A phenylalanine set in a loop is the landmark of this site on the DUF1400 domain-containing protein from Thermostichus lividus. Around it, helices and strands supply methionines, leucines and isoleucines, interspersed with polar side chains. The binder is a 116-residue nanobody, numbered sequentially along its chain.

Target sequence: MLSSVLVTIGAIAPGLAAETLNLVFGAQSQQGIQIPVADLRAYAETGTASGNLKLMLSMATPEQQAEFRQLLSLPFPVTAEQLQTLASNNKGEDLLKAVAAATLRPDSEGIAALKTAMMKGLEAEGGLTLLAFLDAYPESTMTIDIMQMQAILEANKPLMEQYLSRQQQPAN

Starting nanobody: QVQLQESGGGLVQAGGSLRLSCAASGNTSSIILMGWYRQAPGKEREFVAGIIAVYTGYADSVKGRFTISRDNAKNTVYLQMNSLKPEDTAVYYCAASVKLFGPLYWGQGTQVTVSS

The two are predicted to dock like this:
Amino acid sequence: MLSSVLVTIGAIAPGLAAETLNLVFGAQSQQGIQIPVADLRAYAETGTASGNLKLMLSMATPEQQAEFRQLLSLPFPVTAEQLQTLASNNKGEDLLKAVAAATLRPDSEGIAALKTAMMKGLEAEGGLTLLAFLDAYPESTMTIDIMQMQAILEANKPLMEQYLSRQQQPAN
Amino acid sequence: QVQLQESGGGLVQAGGSLRLSCAASGNTSSIILMGWYRQAPGKEREFVAGIIAVYTGYADSVKGRFTISRDNAKNTVYLQMNSLKPEDTAVYYCAASVKLFGPLYWGQGTQVTVSS
């Protein structure tokens, strides 16, 4: 158990979890695409999409829909040790700042929320997936600016390709 | 594989209008996100407008003047640019993605020049 990390983050309010994923299209967009986390979970579990999730997926082929469904349950390749290292070096801190900015919370509270979600989400059965992250995110709404997130993924292509290659490899 | 081809750039007077088109070819049925970026000389490429399904978004500098639209049957995205200003002068790039969180495909760009 990594209880020393939990003590370090102990100022986080108990009982909060994201209920809504809010996707905005550009940092200046006032309106977002709000997707209940329950709808994401139902889609992951049953393959049935509803609400705004269904509308977004309407542009996707059946194969793309299946890939996204699998991605919802694909654990990020991170350990508790790597998360502590990320918190303690400049390279990791720069990445956290970029991701926090993409959640429209570029301040210390936004960074702390990400650290909390990663540490608590890593304890979930099945590892740190997007759904586990959302369940551990200490606000009722998690906002993601799609365009800033795309920029982060472009800047980190080798890491992203490594993560996604795990989805295609069969477990033995 | 997706290929993007911009068209409709050119020289226009301030206050004028221009319509850019971006035609996608290749595996176009898989495109879920399209958008426009621009790059002025000596500056970073910046977001202009984007569209996913029925949702659109705009940079503050173009909001109210530019309109993005998409014809899914033709796999084409448009950028209607009204009330053009000299600061809109840039190379405009079309971008597309087949994943919400994945690599972007880029066009080669089309020059827009707004004279005073």

The structures and binding outcomes here are all computed, with no affinity measurement behind them. Each design makes one or more swaps in the parent, the best nanobody up to that point.

## Design 1: positions 59, 99 and 103

Ala59Ser changes a CDR2 residue with no steady target contact. In CDR3, Lys99His and Pro103Ala replace a lysine that grazes the target's Glu67, Gln150 and Leu164 and a proline that grazes its Glu154. Relative to the parent, the trio is likely detrimental to binding. No reliable pose emerges, and such faint contacts do not explain the loss.

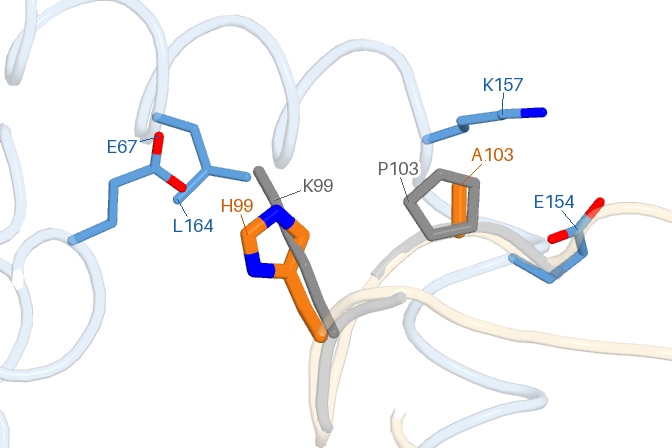
Lys99His and Pro103Ala near the target's Glu67, Glu154 and Leu164, with old side chains gray, new ones orange and target residues blue. Throughout, dashed lines are the polar contacts of just the one model drawn; the description keeps to bonds found in a majority of the models.

## Design 2: positions 29 and 50

Ser29Thr alters a CDR1 serine that brushes the target's Met59, Thr61 and Gln64, while Gly50Ser alters a CDR2 glycine at the edge of its Phe25. The binder's predicted hold on the target is weaker, and its placement is uncertain. Both swaps add a little bulk, but neither can be singled out.

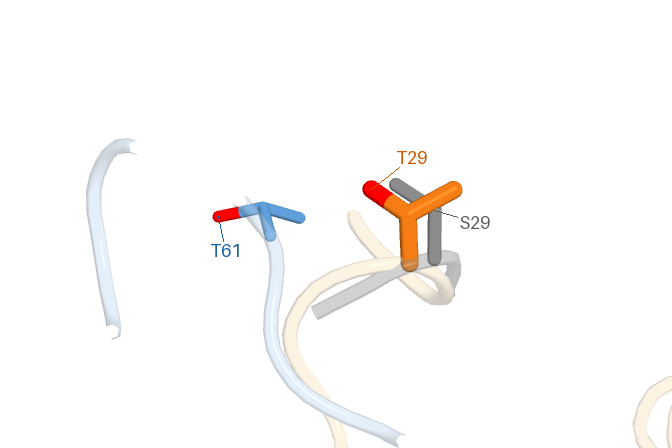
Ser29Thr beside the target's Thr61, with the variant laid onto the parent's pose.

## Design 3: positions 50, 55 and 58

Gly50Arg, Tyr55Arg and Tyr58Phe all fall in CDR2. Gly50 and Tyr58 skim the target's Phe25, whereas Tyr55 rests against the target's Ile33 and hydrogen-bonds to its Asn52. Set against the parent, this variant is predicted to be a far weaker binder. It has no dependable pose, perhaps because long, charged arginines suit this largely nonpolar patch poorly.

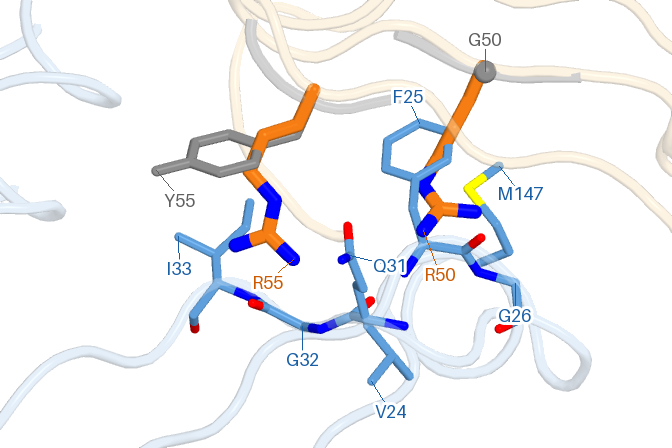
Tyr55Arg and Gly50Arg, overlaid on the parent's pose, near the target's Phe25, Ile33 and Met147.

## Design 4: positions 51 and 57

Ile51Phe and Gly57Ser replace CDR2 residues that only graze the target's Phe25. Computed affinity falls far below the parent's, and the binder finds no clear position. The contacts offer little explanation, though a larger side chain at either position could distort the loop.

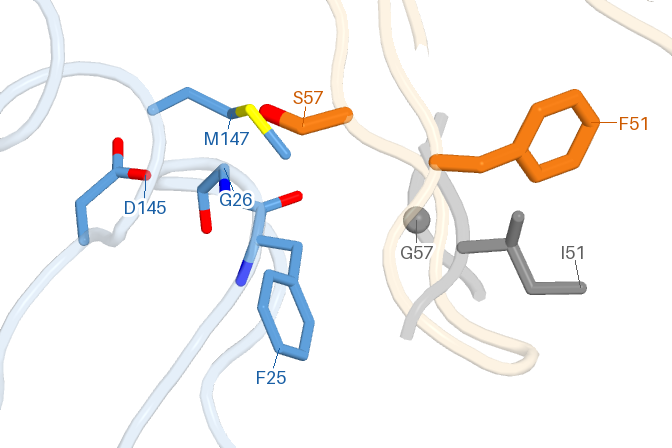
Gly57Ser and Ile51Phe with the target's Phe25, Gly26, Asp145 and Met147.

## Design 5: position 33

Leu33Phe changes a CDR1 leucine that lies against the target's Phe25. Swapping in phenylalanine is expected to leave a much weaker binder, with no trustworthy pose. An aromatic neighbour might seem a natural match for Phe25, but the rigid ring probably fits this space less well than leucine.

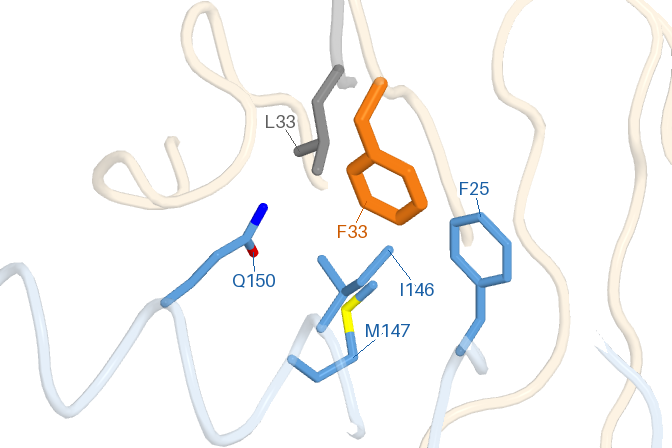
Leu33Phe among the target's Phe25, Ile146, Met147 and Gln150.

## Design 6: positions 30 and 57

Ser30Asn replaces a CDR1 residue whose backbone hydrogen-bonds to the target's Gln64, and Gly57Leu replaces the glycine bordering its Phe25. With both swaps, the complex is predicted to form far less readily, and its geometry is unresolved. Asparagine could in principle keep a backbone bond, so suspicion leans toward the lost glycine, though the effects are not separated.

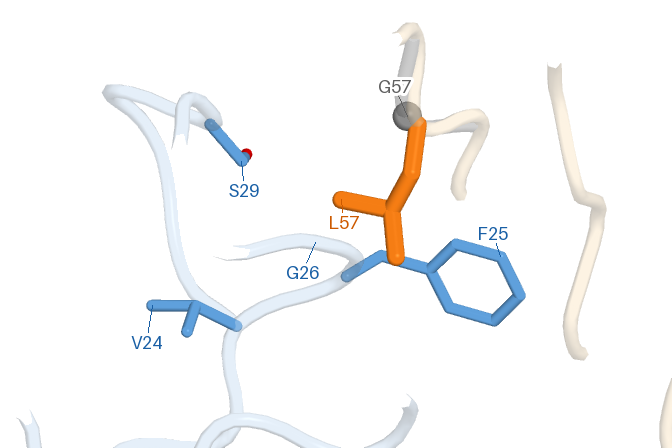
Gly57Leu, placed on the parent's pose, beside the target's Val24, Phe25, Gly26 and Ser29.

## Design 7: positions 53 and 104

Ala53Ser changes a CDR2 alanine that sits against the target's Met59. Leu104Tyr changes a CDR3 residue whose backbone hydrogen-bonds to the target's Glu154. The pair is likely beneficial for binding, and this design becomes the parent.

Ser53 hydrogen-bonds to the target's Leu55 backbone and Ser58, and touches its Met56. Tyr104 keeps the backbone bond and leans on the target's Gln150. The binder's Tyr55 gains packing with the target's Asn52 and Met56, while its Leu100 loses the target's Ile146. A hydroxyl that finds partners along the helix is a plausible gain, but either swap could be responsible.

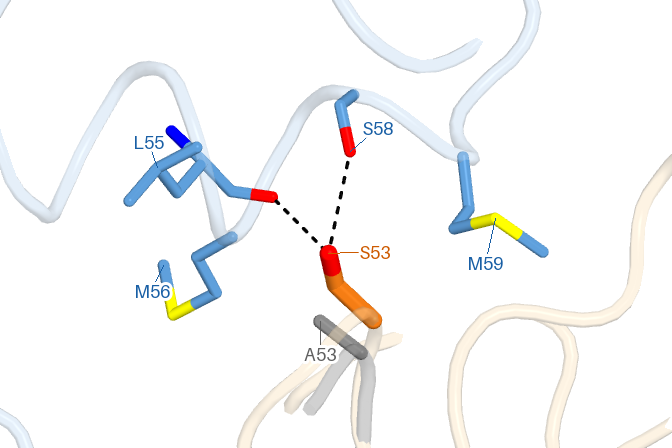
Ala53Ser beside the target's Leu55, Met56, Ser58 and Met59.

## Design 8: position 33

Leu33Phe is now made in the new parent, where the leucine only brushes the target's Phe25, Ile146, Met147 and Gln150. The modelled hold on the target is much weaker, again without a reliable pose. Light contact evidently need not mean spare room for a ring.

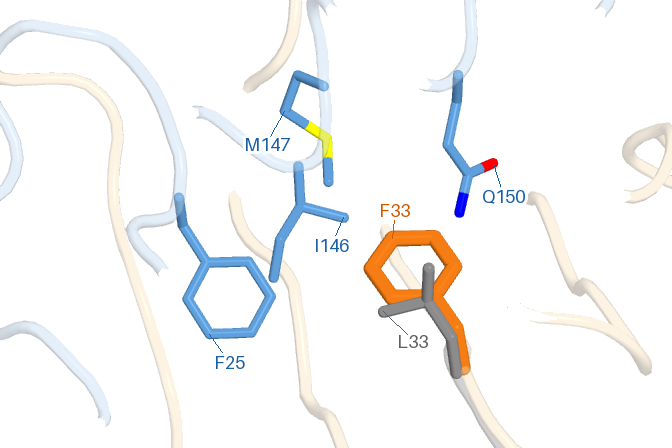
Leu33Phe, superimposed on the parent's pose, with the target's Phe25, Ile146, Met147 and Gln150.

## Design 9: positions 57 and 103

Gly57Pro and Pro103Ala replace residues that skim the target's Phe25 and Glu154, respectively. Beside the parent, this variant is a far weaker binder in the prediction and has no settled placement. Proline restricts the backbone, so adding one to CDR2 and removing one from CDR3 may reshape either loop.

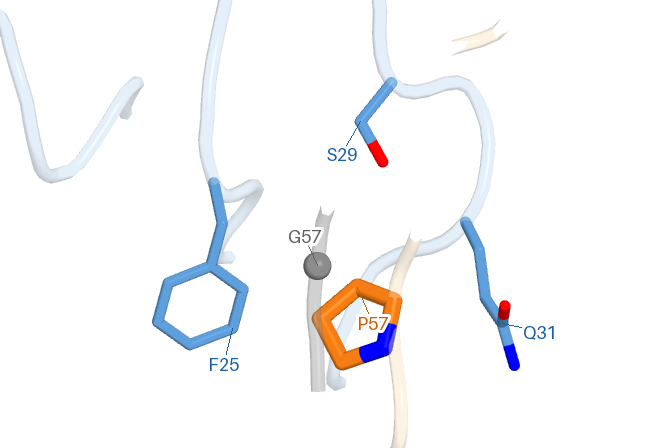
Gly57Pro near the target's Phe25, Ser29 and Gln31.

## Design 10: positions 100 and 102

Leu100Pro replaces a CDR3 leucine that presses on the target's Met56 and hydrogen-bonds through its backbone to the target's Gln150. Gly102Leu replaces a glycine that grazes the target's Gln150 and Leu153. Predicted affinity drops sharply, and no convincing pose remains. Proline shortens the nonpolar reach and lacks a backbone NH, while leucine at 102 may crowd the loop.

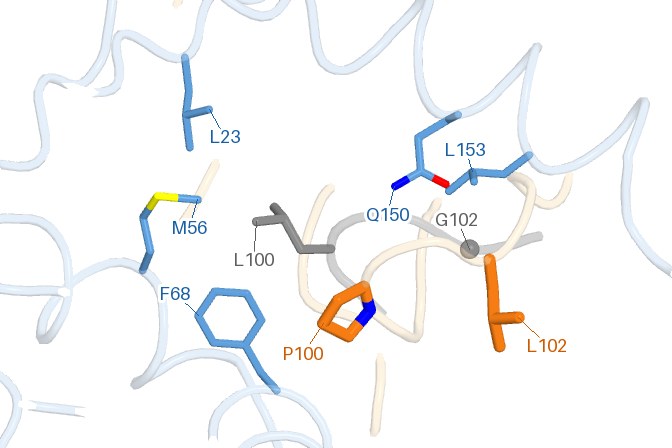
Leu100Pro and Gly102Leu among the target's Leu23, Met56, Phe68, Gln150 and Leu153.

## Design 11: position 104

Tyr104Met replaces the tyrosine that leans on the target's Gln150 and makes a backbone hydrogen bond to its Glu154. Swapping in methionine is expected to leave a stronger binder, and it is carried forward.

Met104 keeps both interactions. The binder's Leu33 now meets the target's Met147 and its framework Phe47 meets the target's Gly26, while its Phe101 loses the target's Ile146. The local contacts do not explain the gain, but a slimmer, flexible side chain may let the interface settle better.

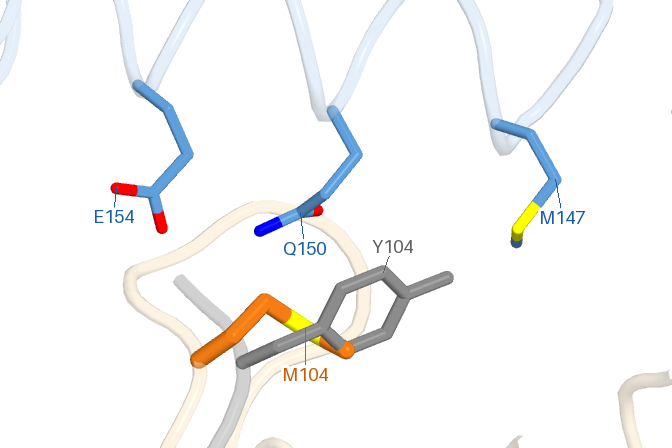
Tyr104Met with the target's Met147, Gln150 and Glu154.

## Design 12: positions 32 and 102

Ile32Leu alters a CDR1 residue nestled against the target's Ala60 and Gln64. Gly102Lys alters the glycine that brushes the target's Gln150, Leu153 and Met160. If the binder takes both, its complex is predicted to form much less readily, and the pose is uncertain. A charge beside nonpolar residues is one possible cause, and the changed branching at 32 is another.

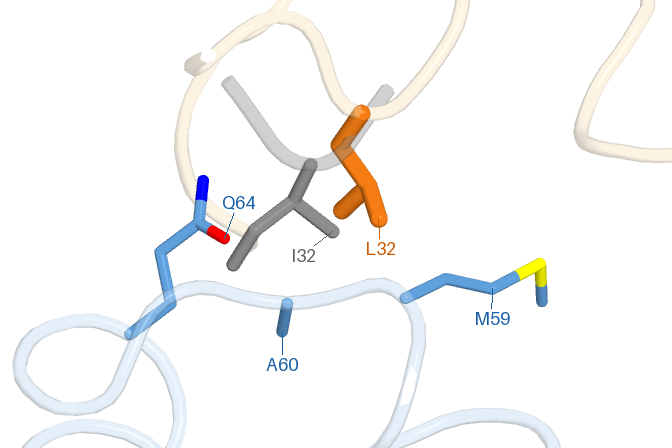
Ile32Leu beside the target's Met59, Ala60 and Gln64.

## Design 13: positions 99 and 104

Lys99Ile replaces a lysine in faint contact with the target's Glu67, Leu164 and Gln167. Met104Tyr restores tyrosine at the position contacting the target's Gln150 and Glu154. Together they are likely very detrimental to binding, and no dependable pose is found. This variant differs from design 7 only at 99, which points to isoleucine as the main problem. Lysine's charge may matter near Glu67, or isoleucine may disturb the loop.

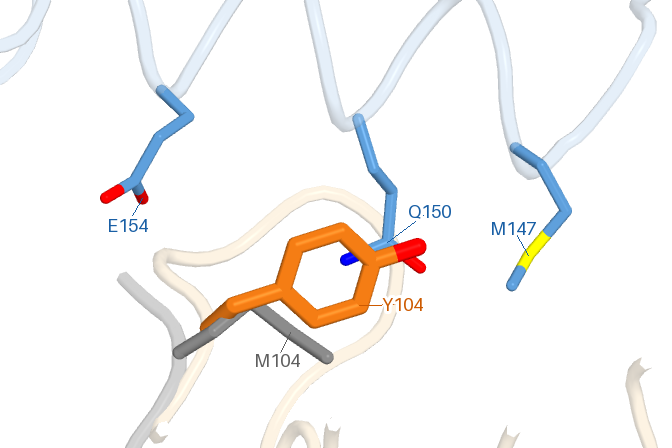
Met104Tyr with the target's Met147, Gln150 and Glu154.

## Design 14: positions 53 and 100

Ser53Gly removes the serine that touches the target's Met56 and hydrogen-bonds to its Leu55 backbone and Ser58. Leu100Lys replaces a leucine lying against the target's Met56 and Phe68. The predicted hold is far weaker, with no clear placement. Losing the hydroxyl and pushing a charge into a nonpolar pocket could each be costly.

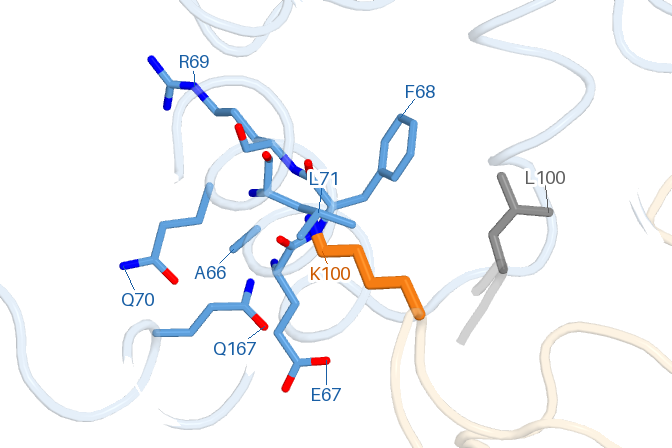
Leu100Lys, laid onto the parent's pose, near the target's Glu67, Phe68, Leu71 and Gln167.

## Design 15: position 33

Leu33Thr changes the leucine that now rests on the target's Met147. Set against the parent, the variant is a much weaker binder by computation and lacks a credible pose. Threonine is shorter and more polar, so it probably leaves this space underfilled. Taken with the phenylalanine results, this suggests a narrow tolerance for size and shape.

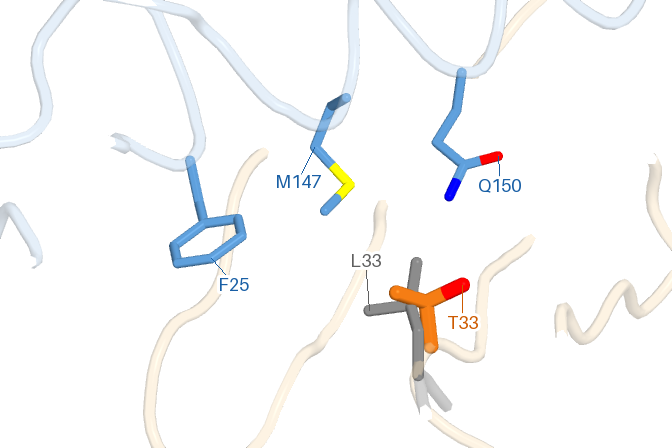
Leu33Thr among the target's Phe25, Met147 and Gln150.

## Design 16: positions 29, 53 and 55

Ser29Met replaces a serine that just reaches the target's Thr61. Ser53Asn changes the residue that touches the target's Met56 and bonds to its Leu55 backbone and Ser58. Tyr55Phe removes the hydroxyl from a ring that contacts the target's Ile33, Leu55 and Met56 and hydrogen-bonds to its Asn52. Predicted affinity rises, and this design becomes the parent.

Met29 lies along the target's Gln64. Asn53 keeps the hydrogen bonds and rests on the target's Met59. Phe55 retains the ring's contacts and meets Asn52 through packing, so that hydrogen bond appears dispensable. The binder's Leu100 and Phe101 regain the target's Ile146, while Ile32 and Phe47 lose the target's Gln64 and Gly26, respectively. Broader packing may explain the gain, but this design alone cannot divide the credit.

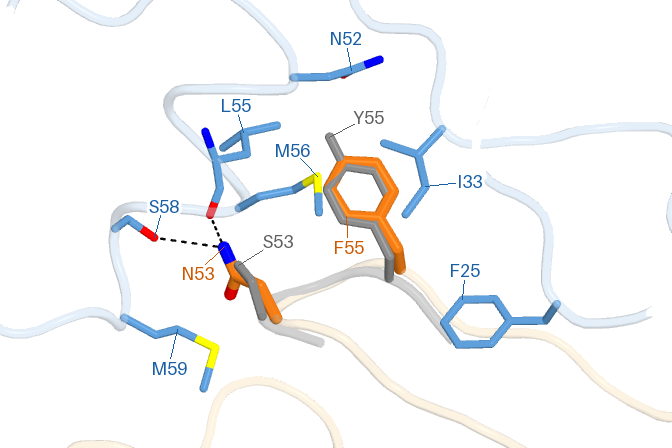
Tyr55Phe and Ser53Asn with the target's Ile33, Asn52, Leu55, Met56, Ser58 and Met59.

## Design 17: position 29

Met29Ser returns serine to the position where methionine lies along the target's Gln64. The swap is expected to leave a weaker binder. Ser29 only grazes the target's Met59 and Thr61. The binder's Ser30 loses its hydrogen bond to the target's Met59 backbone, and Ile32 shifts from the target's Ala60 to its Gln64. Methionine therefore seems to contribute in its own right, perhaps by seating CDR1.

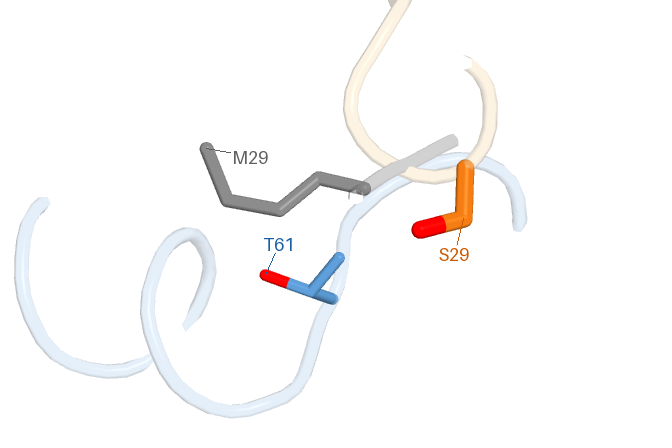
Met29Ser beside the target's Thr61, with the parent laid onto the new pose.

## Design 18: position 100

Leu100Gln replaces the leucine that contacts the target's Met56 and Ile146 and makes a backbone hydrogen bond to its Gln150. With glutamine, the complex is predicted to form far less readily, and no reliable pose emerges. Glutamine could still offer the backbone bond, so the likely cost is a polar amide in a nonpolar pocket.

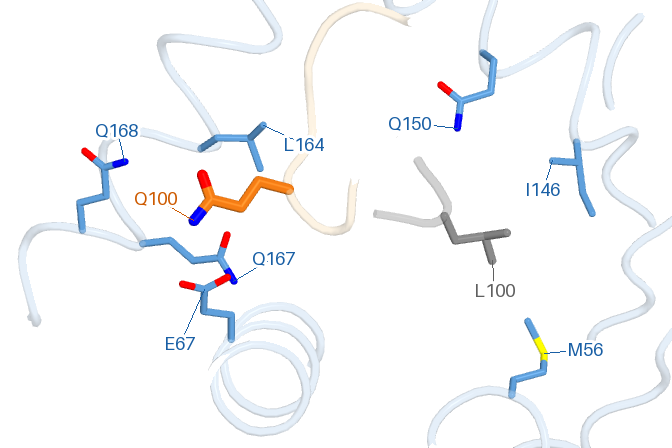
Leu100Gln, overlaid on the parent's pose, near the target's Met56, Glu67, Ile146 and Gln150.

## What this target wants

Design 16 is the best overall, carrying Ser29Met, Ala53Asn, Tyr55Phe and Leu104Met relative to the start. It is predicted to bind far better than the starting nanobody, and its modelled interface is confident.

Final nanobody: QVQLQESGGGLVQAGGSLRLSCAASGNTMSIILMGWYRQAPGKEREFVAGIINVFTGYADSVKGRFTISRDNAKNTVYLQMNSLKPEDTAVYYCAASVKLFGPMYWGQGTQVTVSS

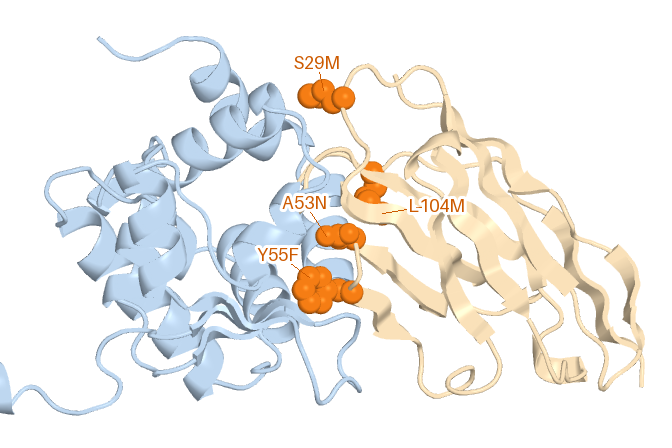
The whole final complex, with the target pale blue, the binder pale orange and side chains that differ from the start as orange spheres.

The predictions favor a nonpolar core. The binder's Leu100 sits against the target's Met56 and Ile146, and Phe101 against its Ile144, Ile146, Met149 and Leu153. Leucine is preferred at binder position 33, beside the target's Met147 and Gln150. The binder's Phe47 and Ile52 cover the target's Phe25, and Phe55 fills the patch around the target's Ile33, Leu55 and Met56. Of these, positions 47, 52 and 101 were never varied, so their importance is inferred from contacts alone.

Around that core, the predictions favor methionine over serine at binder position 29 and over tyrosine at 104, each lying against a target glutamine. A small polar residue at 53, serine or asparagine, can bond to the target's Leu55 backbone and Ser58. The backbones of the binder's Ser30 and Val98 hold the target's Gln64, and that of Leu100 holds its Gln150.

The computed results argue against phenylalanine or threonine at binder position 33, a polar residue at 100, and isoleucine in place of Lys99. Every design that replaces Gly50, Gly57, Gly102 or Pro103, or puts arginine at 55, also fares worse, though always alongside other swaps. These positions are best treated cautiously, since even a residue with little target contact may be shaping the loop that binds.